# Designing an antibody Fv against a discoidin domain-containing protein from Paenibacillaceae

Target sequence: MDMGSSKTMAEVDIYPRNDTGNVGQNFPIDFTIKTSTDNVNWTTAMTCTAYAQPGNAVQSFSFSAVTARYVKVEGTNLRPNPTDANRYRMAFAEIEVY

Starting Fv, with heavy and light chains each numbered sequentially: VH: EVQLVESGGGLVQPKGSLKLSCAASGFFSQYSWMNWVRQAPGKGLEWVARIGNKNDGYVTYYADSVKDRFTISRDDSQSMLYLQMNNLKTEDTAMYYCVRGVLFYWGQGTSVTVSS VL: DIQMTQSPASLSASVGETVTITCRASGNINGVVAWFQQKQGKSPQLLVYNADLLADGVPSRFSGSGSGTQYSLKINSLQPEDFGSYYCQHMADFTTTFGGGTKLEIK

Structure prediction before any mutation:
């Protein structure tokens, strides 16, 4: 995700899938939130483990303020989707950075 | 949608104690910061305390006005935030709000009155 | 710790006017400023974050600006529903600081 310029941020809000029959599907089990100023060198802002499948509410991740241009959510252990032949994917409705 | 519901406010005498609770409906990530903010009657907003999350080891921070008297805590398994308030003073009289992280979600508040 | 000095403390204006509320930080805060609206009897609501980004659902007549130590909230074409109190806020890792607030009264 390119924010277009460097911004100081302290939170990523992830909106889970909310389409009928897929609420919270494809939300990762283990993942990191990483930031970068150059899209090449990445710093881990947060490491999340054993994350329970959410409902439709926003999932918030707060961390020490960092100034960066690029943000990514990097799945390291994905959740199977029973409505999609138990395939392992990562999907969200929306991601916002604050 | 996420809702934050505070409870446990009331009337208490000076030097008394009170424990506030905040229940989060909908899922709150165990990775968000949580805060208490208060507002004395007719006055502005005053940040009281913050507790960190699973990733940072639940680090706590307090405003100088409440340090050593108030204790913030959380129970992520029950989606609960707490504020233990000891040695209360009349200047602690306020509406107390539960606030998630960087600002989008405020509870409705619970009222605390410290009076003889 | 960073202190936020907000002015004016109160402001009276007519519908249709443009008003500006300012906050000065005691040190450089690099645009880490939010603005909140609080209507009487209600919880505060976010208007602007990161100095100049509008929160979802906030009318475009609201705008934020500033850098370094000086920040402003501007309300163009004031509407009756804009009556209330406004607060600036800075969040750091170990503290959160609010400005003293501005009570906006509509003539």
């Amino acid at each position: 995700m390119d924010m277009g310029s460097s911004k100081t941020m302290a939170e990523v809000d992830i909106y889970p899938r909310n389409d009928t029959g897929n609420v919270g599907q494809n939300f990762p089990i283990d993942f990191t939130i990483k930031t970068s100023t150059d899209n090449v060198n990445w710093t881990t802002a947060m490491t999340c483990t054993a994350y329970a499948q959410p409902g439709n509410a926003v999932q918030s991740f707060s961390f020490s303020a960092v100034t960066a241009r690029y943000v990514k959510v990097e799945g390291t252990n994905l959740r199977p989707n029973p409505t999609d032949a138990n395939r392992y994917r990562m999907a969200f409705a929306e991601i916002e950075v604050y | 949608e996420v809702q934050l519901v505070e409870s446990g406010g009331g009337l208490v005498q000076p030097k008394g104690s009170l424990k506030l609770s905040c229940a989060a409906s909908g899922f709150f990530s165990q990775y968000s910061w949580m805060n208490w903010v208060r507002q004395a009657p007719g006055k502005g907003l005053e940040w009281v305390a913050r507790i960190g999350n699973k990733n940072d080891g639940y680090v706590t921070y307090y405003a100088d006005s409440v340090k050593d008297r108030f204790t913030i805590s959380r129970d992520d398994s029950q989606s609960m935030l707490y504020l233990q308030m000891n040695n209360l003073k009349t200047e602690d009289t306020a509406m107390y709000y539960c606030v998630r992280g960087v600002l989008f979600y405020w509870g409705q508040g619970t009222s605390v009155t410290v009076s003889s | 710790d960073i202190q936020m000095t907000q002015s004016p403390a109160s402001l009276s204006a007519s519908v249709g006017e443009t008003v500006t509320i300012t906050c000065r930080a005691s040190g450089n805060i690099n645009g880490v400023v939010a603005w909140f609206q609080q209507k009487q009897g209600k919880s505060p609501q976010l208007l602007v974050y990161n100095a100049d980004l509008l929160a979802d659902g906030v009318p475009s007549r609201f705008s934020g600006s500033g850098s370094g130590t000086q920040y402003s909230l501007k309300i163009n074409s004031l509407q009756p529903e804009d009556f209330g109190s406004y607060y600036c806020q800075h969040m750091a890792d170990f503290t959160t600081t609010f400005g003293g607030g501005t009570k906006l009264e509509i003539k």

Every structure here, and every gain, loss or tie in binding, is a computational estimate rather than a measurement.

## Heavy S29M and S32K

Problem: Heavy S29 hydrogen-bonds to the backbone of target S60, and heavy S32 rests against the same residue. Would S29M with S32K tighten or loosen the predicted grip?

Solution: Loosen it greatly. The mutant has no reliable modelled position on the target, so neither replacement can be singled out. The starting design remains the current lead.

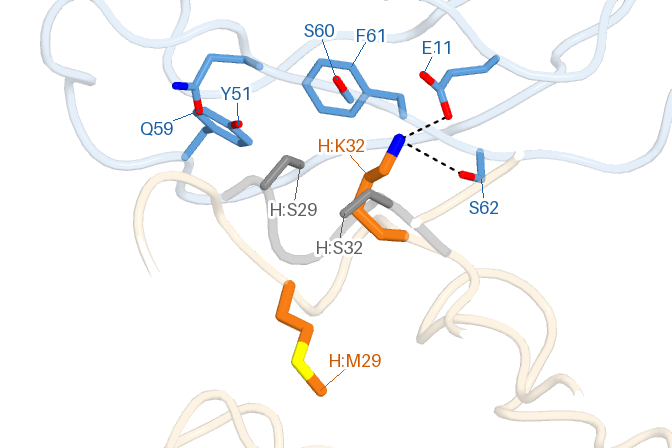
Heavy S29M and S32K near target Q59, S60 and F61, with old side chains gray, new ones orange and target residues blue. The close-ups each come from a single predicted structure, whose polar contacts are dashed; only those that persist from model to model count as bonds in the text.

## Heavy D56N

Problem: Heavy D56, in CDR-H2, has no lasting contact with the target. Is D56N predicted to bind better than the current lead, worse or the same?

Solution: Much worse, and it is dropped. No dependable binding arrangement emerges, which the contacts do not explain.

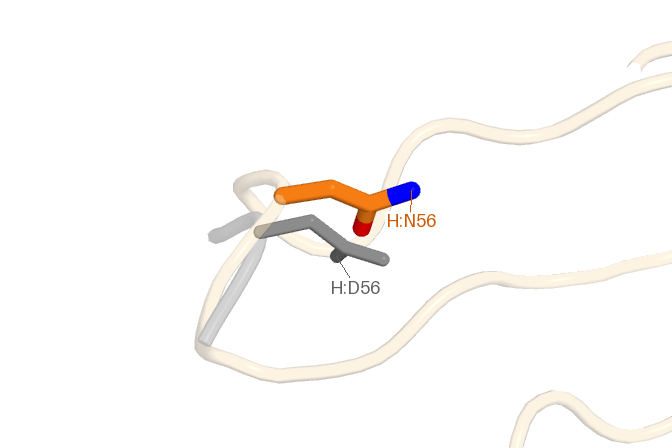
Heavy D56N, with no target residue close enough to draw.

## Light Y49I

Problem: Light Y49, a framework residue, lies against target Y98. What happens to predicted binding with Y49I?

Solution: It weakens, so tyrosine stays. Isoleucine still reaches target Y98 and light L53 joins it, but a branched side chain may fit that ring less well than tyrosine does.

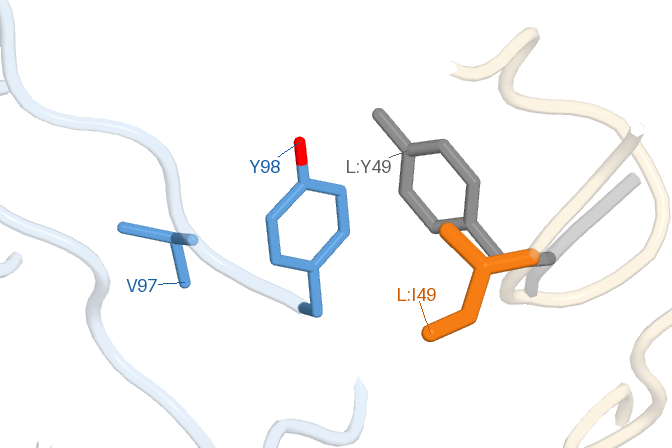
Light Y49I beside target V97 and Y98.

## Heavy R100Y and Y105F

Problem: In CDR-H3, heavy R100 forms a salt bridge with target D13 and a hydrogen bond with target S60, while heavy Y105 touches target V58. Is the R100Y, Y105F mutant a better predicted binder than the current lead?

Solution: No, it is a far poorer one, with no trustworthy placement, and is discarded. Losing arginine's charge and hydrogen-bonding reach is a plausible cause, though Y105F may contribute.

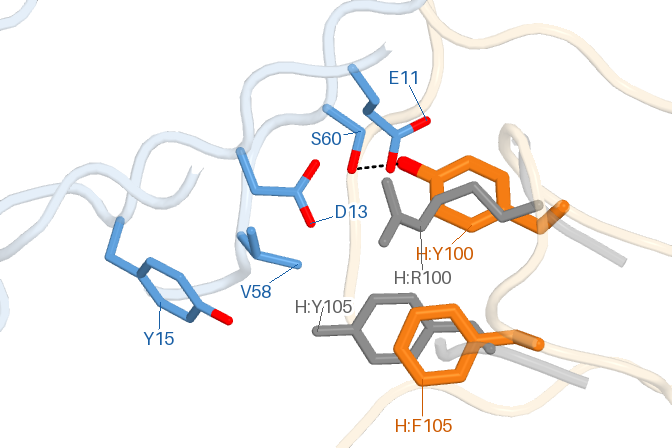
Heavy R100Y and Y105F near target D13, V58 and S60.

## Light M91W

Problem: Light M91, in CDR-L3, makes no consistent target contact. Is the predicted effect of M91W beneficial, detrimental or neutral?

Solution: Beneficial, and this mutant becomes the current lead. Tryptophan settles against target M9, A10 and A65, probably burying nonpolar surface that methionine leaves unused. Nearby, heavy W33 trades target S64 for A10, which heavy V102 releases.

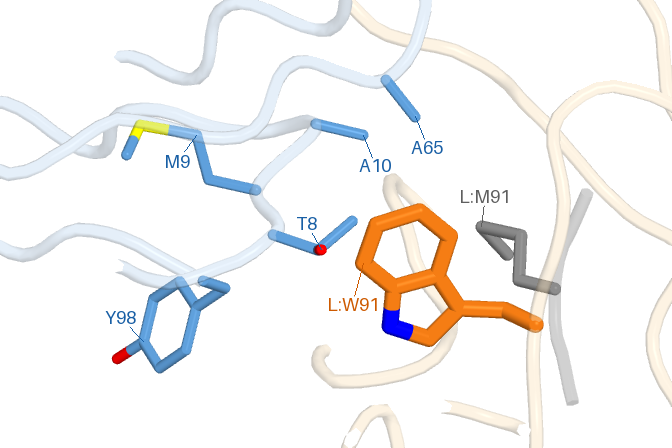
Light M91W beside target M9, A10 and A65.

## Heavy S29N, R100F and G101E

Problem: Heavy S29 and R100 both hydrogen-bond to target S60, and heavy G101 just grazes target E11 and S62. If the binder carried S29N, R100F and G101E, would predicted binding get stronger?

Solution: No, it would weaken sharply, leaving the placement uncertain and the current lead unchanged. An aromatic ring again displaces the arginine, and glutamate near target E11 could bring repulsion, but the effects cannot be separated.

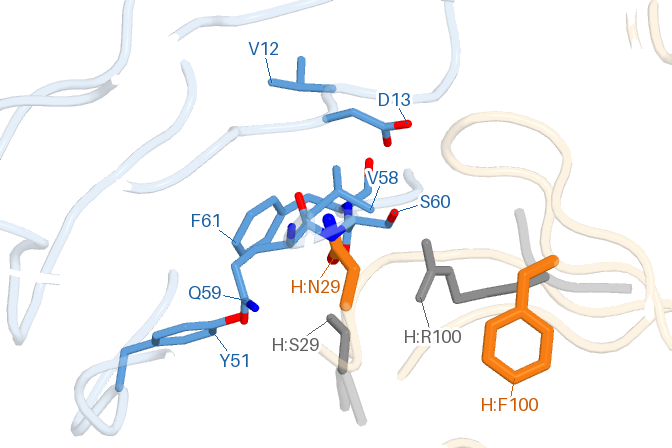
Heavy R100F and S29N, laid onto the earlier design's pose, near target D13, Q59 and S60.

## Heavy D56N and light D56R

Problem: Heavy D56 still has no regular partner, while light D56, in CDR-L2, sits near the like charges of target E94 and E96. Would heavy D56N with light D56R tighten or loosen the predicted grip?

Solution: Tighten it, and both replacements enter the current lead. Light R56 forms salt bridges with both glutamates and leans on target Y15, while heavy N56 finds no partner. Turning repulsion into attraction is the likely explanation, although the arginine is not tested alone.

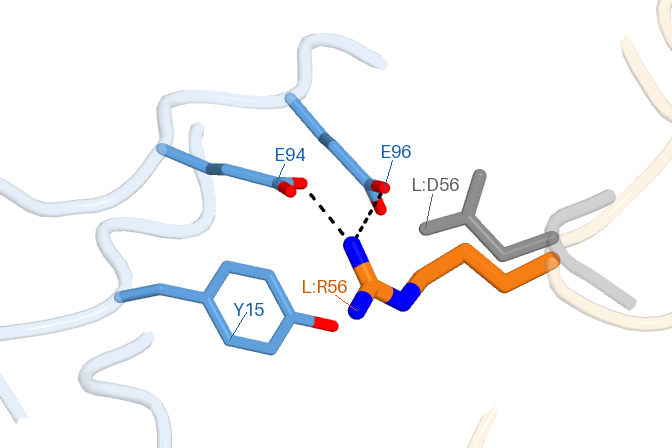
Light D56R beside target Y15, E94 and E96.

## Light W91Y

Problem: Light W91 covers target M9, A10 and A65. Is W91Y predicted to be better than the current lead, worse or the same?

Solution: Much worse, so tryptophan stays. Tyrosine only brushes target A10 and Y98, and light D93 loses its hold on target S64 and A65. With methionine also falling short, this patch seems to need tryptophan's broad double ring.

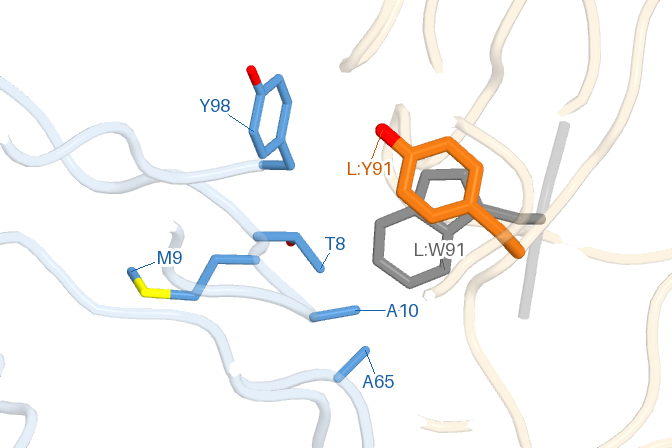
Light W91Y near target M9, A10, A65 and Y98.

## Heavy F104K

Problem: Heavy F104, in CDR-H3, lies against target Y98. What happens to predicted binding with F104K?

Solution: It is roughly unchanged, and the current lead stands. Lysine keeps touching target Y98, hydrogen-bonds to it and to target Y15, and forms a salt bridge with target E96. Heavy F27, however, leaves target Y51 and Q59. That loss, or the cost of stripping water from a charge, may offset the gains.

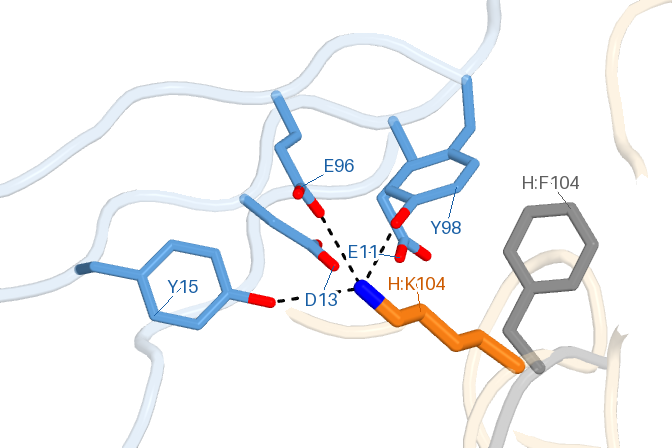
Heavy F104K among target Y15, E96 and Y98.

## Heavy Y105L and light Y49E

Problem: Heavy Y105 hydrogen-bonds to target Y15 and touches target V58, while light Y49 meets target Y98. Does Y105L with Y49E make a better predicted binder?

Solution: No, a poorer one, which is set aside. Light E49 gains a salt bridge with target K7 and still touches target Y98, but heavy L105 loses contact and light R56 slips off target Y15. The new charge pair apparently cannot repay the loss of the tyrosines.

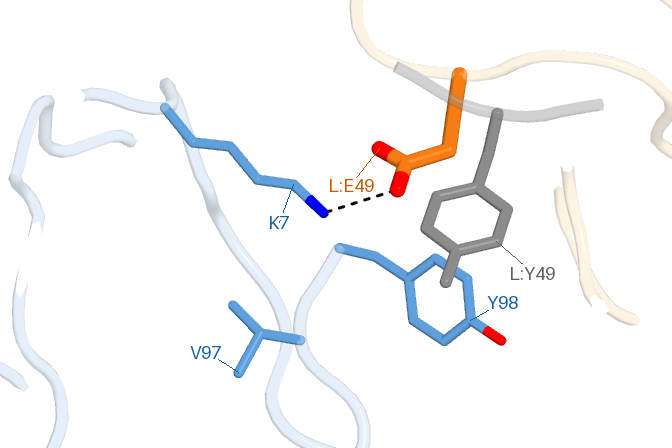
Light Y49E near target K7, V97 and Y98.

## Heavy G101N

Problem: Heavy G101 skims target E11 and S62. Which label fits the predicted effect of G101N: beneficial, detrimental or neutral?

Solution: Strongly detrimental, so glycine stays. Asparagine hydrogen-bonds to target S62, but the backbone of heavy V102 loses its bond to target E11, and light W91 leaves target A65. The loop may need glycine's small size or flexibility, which also fits the mutant containing G101E.

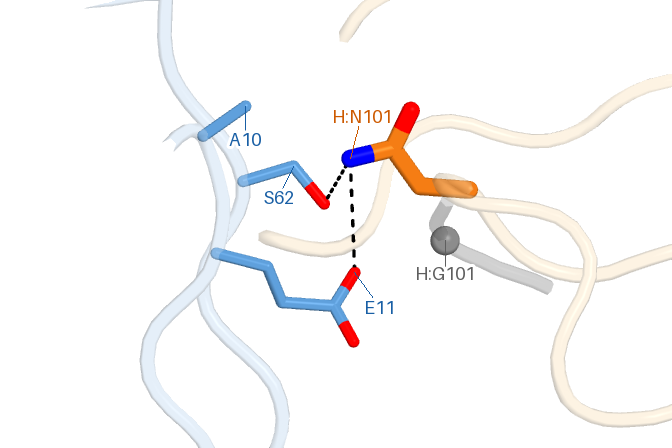
Heavy G101N beside target A10, E11 and S62.

## Heavy S32M and F104K

Problem: Heavy S32 now hydrogen-bonds to the backbone of target S60, and heavy F104 touches target Y98. With S32M and F104K, would predicted binding get stronger?

Solution: No, it would stay about the same, and neither is adopted here. Methionine rests against target S60, while lysine bridges to target D13 and E96. Since F104K alone is also neutral, swapping serine's hydrogen bond for methionine's surface contact looks like an even trade.

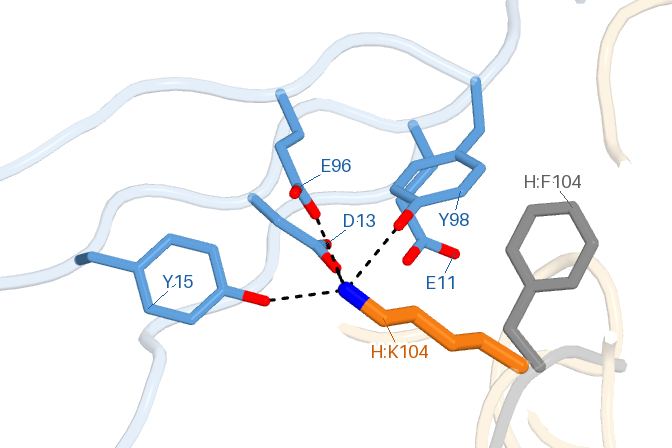
Heavy F104K near target D13, Y15, E96 and Y98.

## Heavy F104Y with light Y49F and D93Y

Problem: Heavy F104 and light Y49 both touch target Y98. Light D93 hydrogen-bonds to target S64 and the backbone of A65. Would F104Y, Y49F and D93Y tighten or loosen the predicted grip?

Solution: Loosen it greatly, so the current lead holds. Heavy Y104 and light F49 still meet target Y98, but light Y93 makes no lasting contact and light W91 leaves target M9. Losing aspartate's hydrogen bonds is a likely cause, though the other replacements may share responsibility.

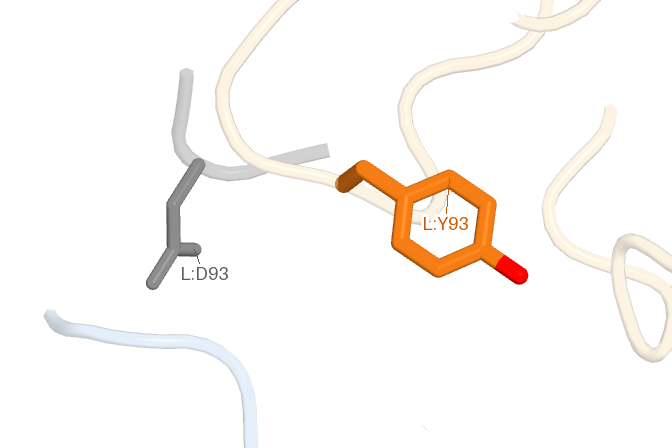
Light D93Y, with the old binder laid onto the new pose and no target residue close enough to draw.

## Heavy S32D with light N50F and D93E

Problem: Heavy S32 bonds to target S60, light N50 grazes target T8, V97 and Y98, and light D93 holds target S64 and A65. Is the S32D, N50F, D93E mutant predicted to be better, worse or the same?

Solution: Much worse, with no credible placement, and it is dropped. Glutamate may be too long to reproduce aspartate's bonds, but any of these replacements could be responsible.

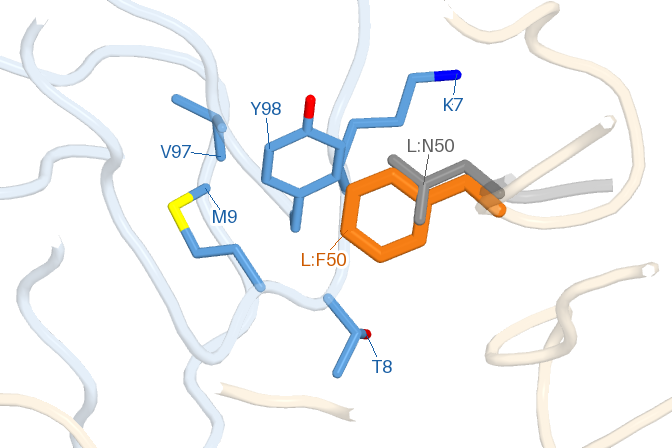
Light N50F near target T8, V97 and Y98.

## Heavy F28I, S32M and F104K

Problem: Heavy F28, in CDR-H1, has no consistent partner, heavy S32 bonds to target S60, and heavy F104 touches target Y98. What happens to predicted binding with F28I, S32M and F104K?

Solution: Very little, and the current lead is kept. Isoleucine reaches target Y51, methionine touches target S60 and F61, and lysine again bridges to target D13 and E96. Heavy F27 leaves target Y51 and heavy S29 loses its bond to target S60, so contacts seem mostly to be redistributed.

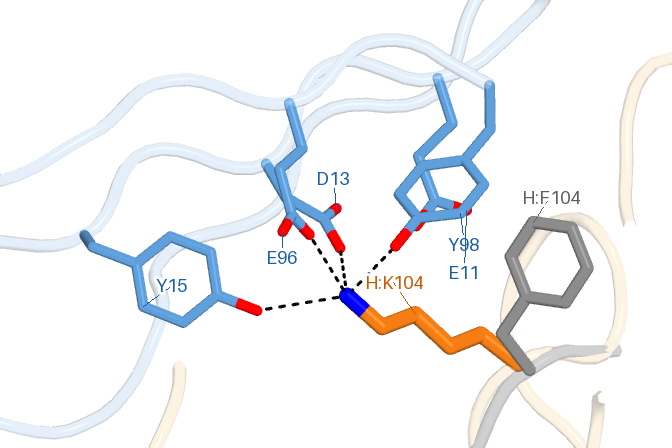
Heavy F104K beside target D13, E96 and Y98.

## Heavy S29L and light R56D

Problem: Heavy S29 bonds to the backbone of target S60, and light R56 pairs with target E94 and E96. Is the S29L, R56D mutant a better predicted binder than the current lead?

Solution: No, it is far poorer and is discarded. Leucine makes no lasting contact, heavy R100 loses its bond to target S60, and light D56 faces the like charge of target E96. This supports a preference for positive charge at light 56, although S29L may contribute.

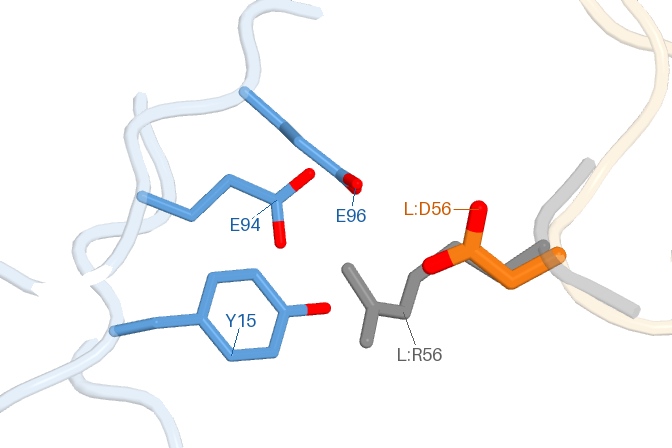
Light R56D near target Y15, E94 and E96.

## Heavy S29F, S32M and F104K

Problem: Heavy S29 and S32 both bond to the backbone of target S60, and heavy F104 touches target Y98. Are S29F, S32M and F104K together predicted to be beneficial, detrimental or neutral?

Solution: Beneficial, and all three enter the current lead. Methionine spreads across target E11, S60 and F61, while lysine bridges to target D13 and hydrogen-bonds to target Y98. Heavy F28 takes over target Y51 from heavy F27, and heavy N56 bonds to target S64.

S32M with F104K is neutral, so S29F makes the difference in this background. Yet phenylalanine has no steady target contact of its own. It may reshape CDR-H1, though the contacts cannot establish this.

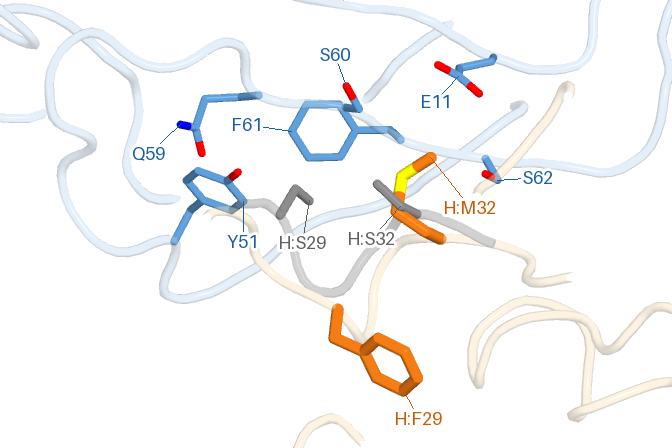
Heavy S32M and S29F near target E11, Y51, S60 and F61.

## What this target wants from a binder

The best design carries heavy S29F, S32M, D56N and F104K with light D56R and M91W. Its modelled interface is confident, and it is predicted to bind far better than the start.

Final sequence: VH: EVQLVESGGGLVQPKGSLKLSCAASGFFFQYMWMNWVRQAPGKGLEWVARIGNKNNGYVTYYADSVKDRFTISRDDSQSMLYLQMNNLKTEDTAMYYCVRGVLKYWGQGTSVTVSS VL: DIQMTQSPASLSASVGETVTITCRASGNINGVVAWFQQKQGKSPQLLVYNADLLARGVPSRFSGSGSGTQYSLKINSLQPEDFGSYYCQHWADFTTTFGGGTKLEIK

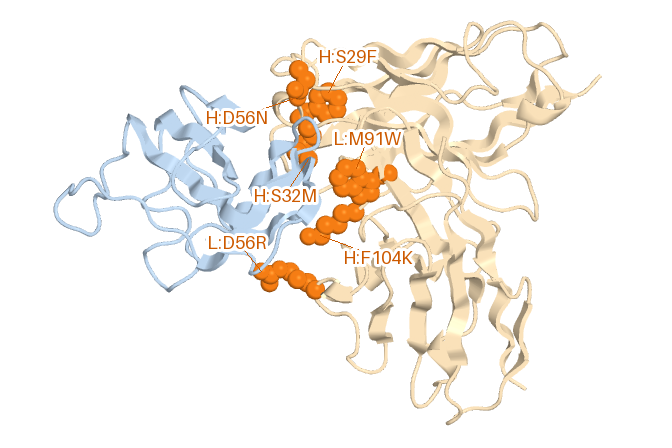
The whole final complex, with the target pale blue, the binder pale orange and side chains that differ from the start as orange spheres.

The predictions favor tryptophan at light 91, over target M9, A10 and A65, and arginine at light 56, facing target E94 and E96. They also favor keeping tyrosine at light 49 against target Y98 and glycine at heavy 101. Less certainly, because they are only changed alongside other residues, heavy R100 suits target S60, light D93 suits target S64 and A65, and heavy Y105 seems worth keeping.

Heavy Y31, W33 and N53 anchor the modelled interface through hydrogen bonds at target S62, with the aromatic rings covering neighboring surface, and the backbone of heavy V102 holds target E11. None of these is varied. Heavy F29 is favored in company with heavy M32 and K104.

The predictions argue against negative charge at light 56, smaller side chains at light 91 and added bulk at heavy 101. They also discourage trading established contacts for a new hydrogen bond or salt bridge, since an extra bond does not by itself improve predicted binding.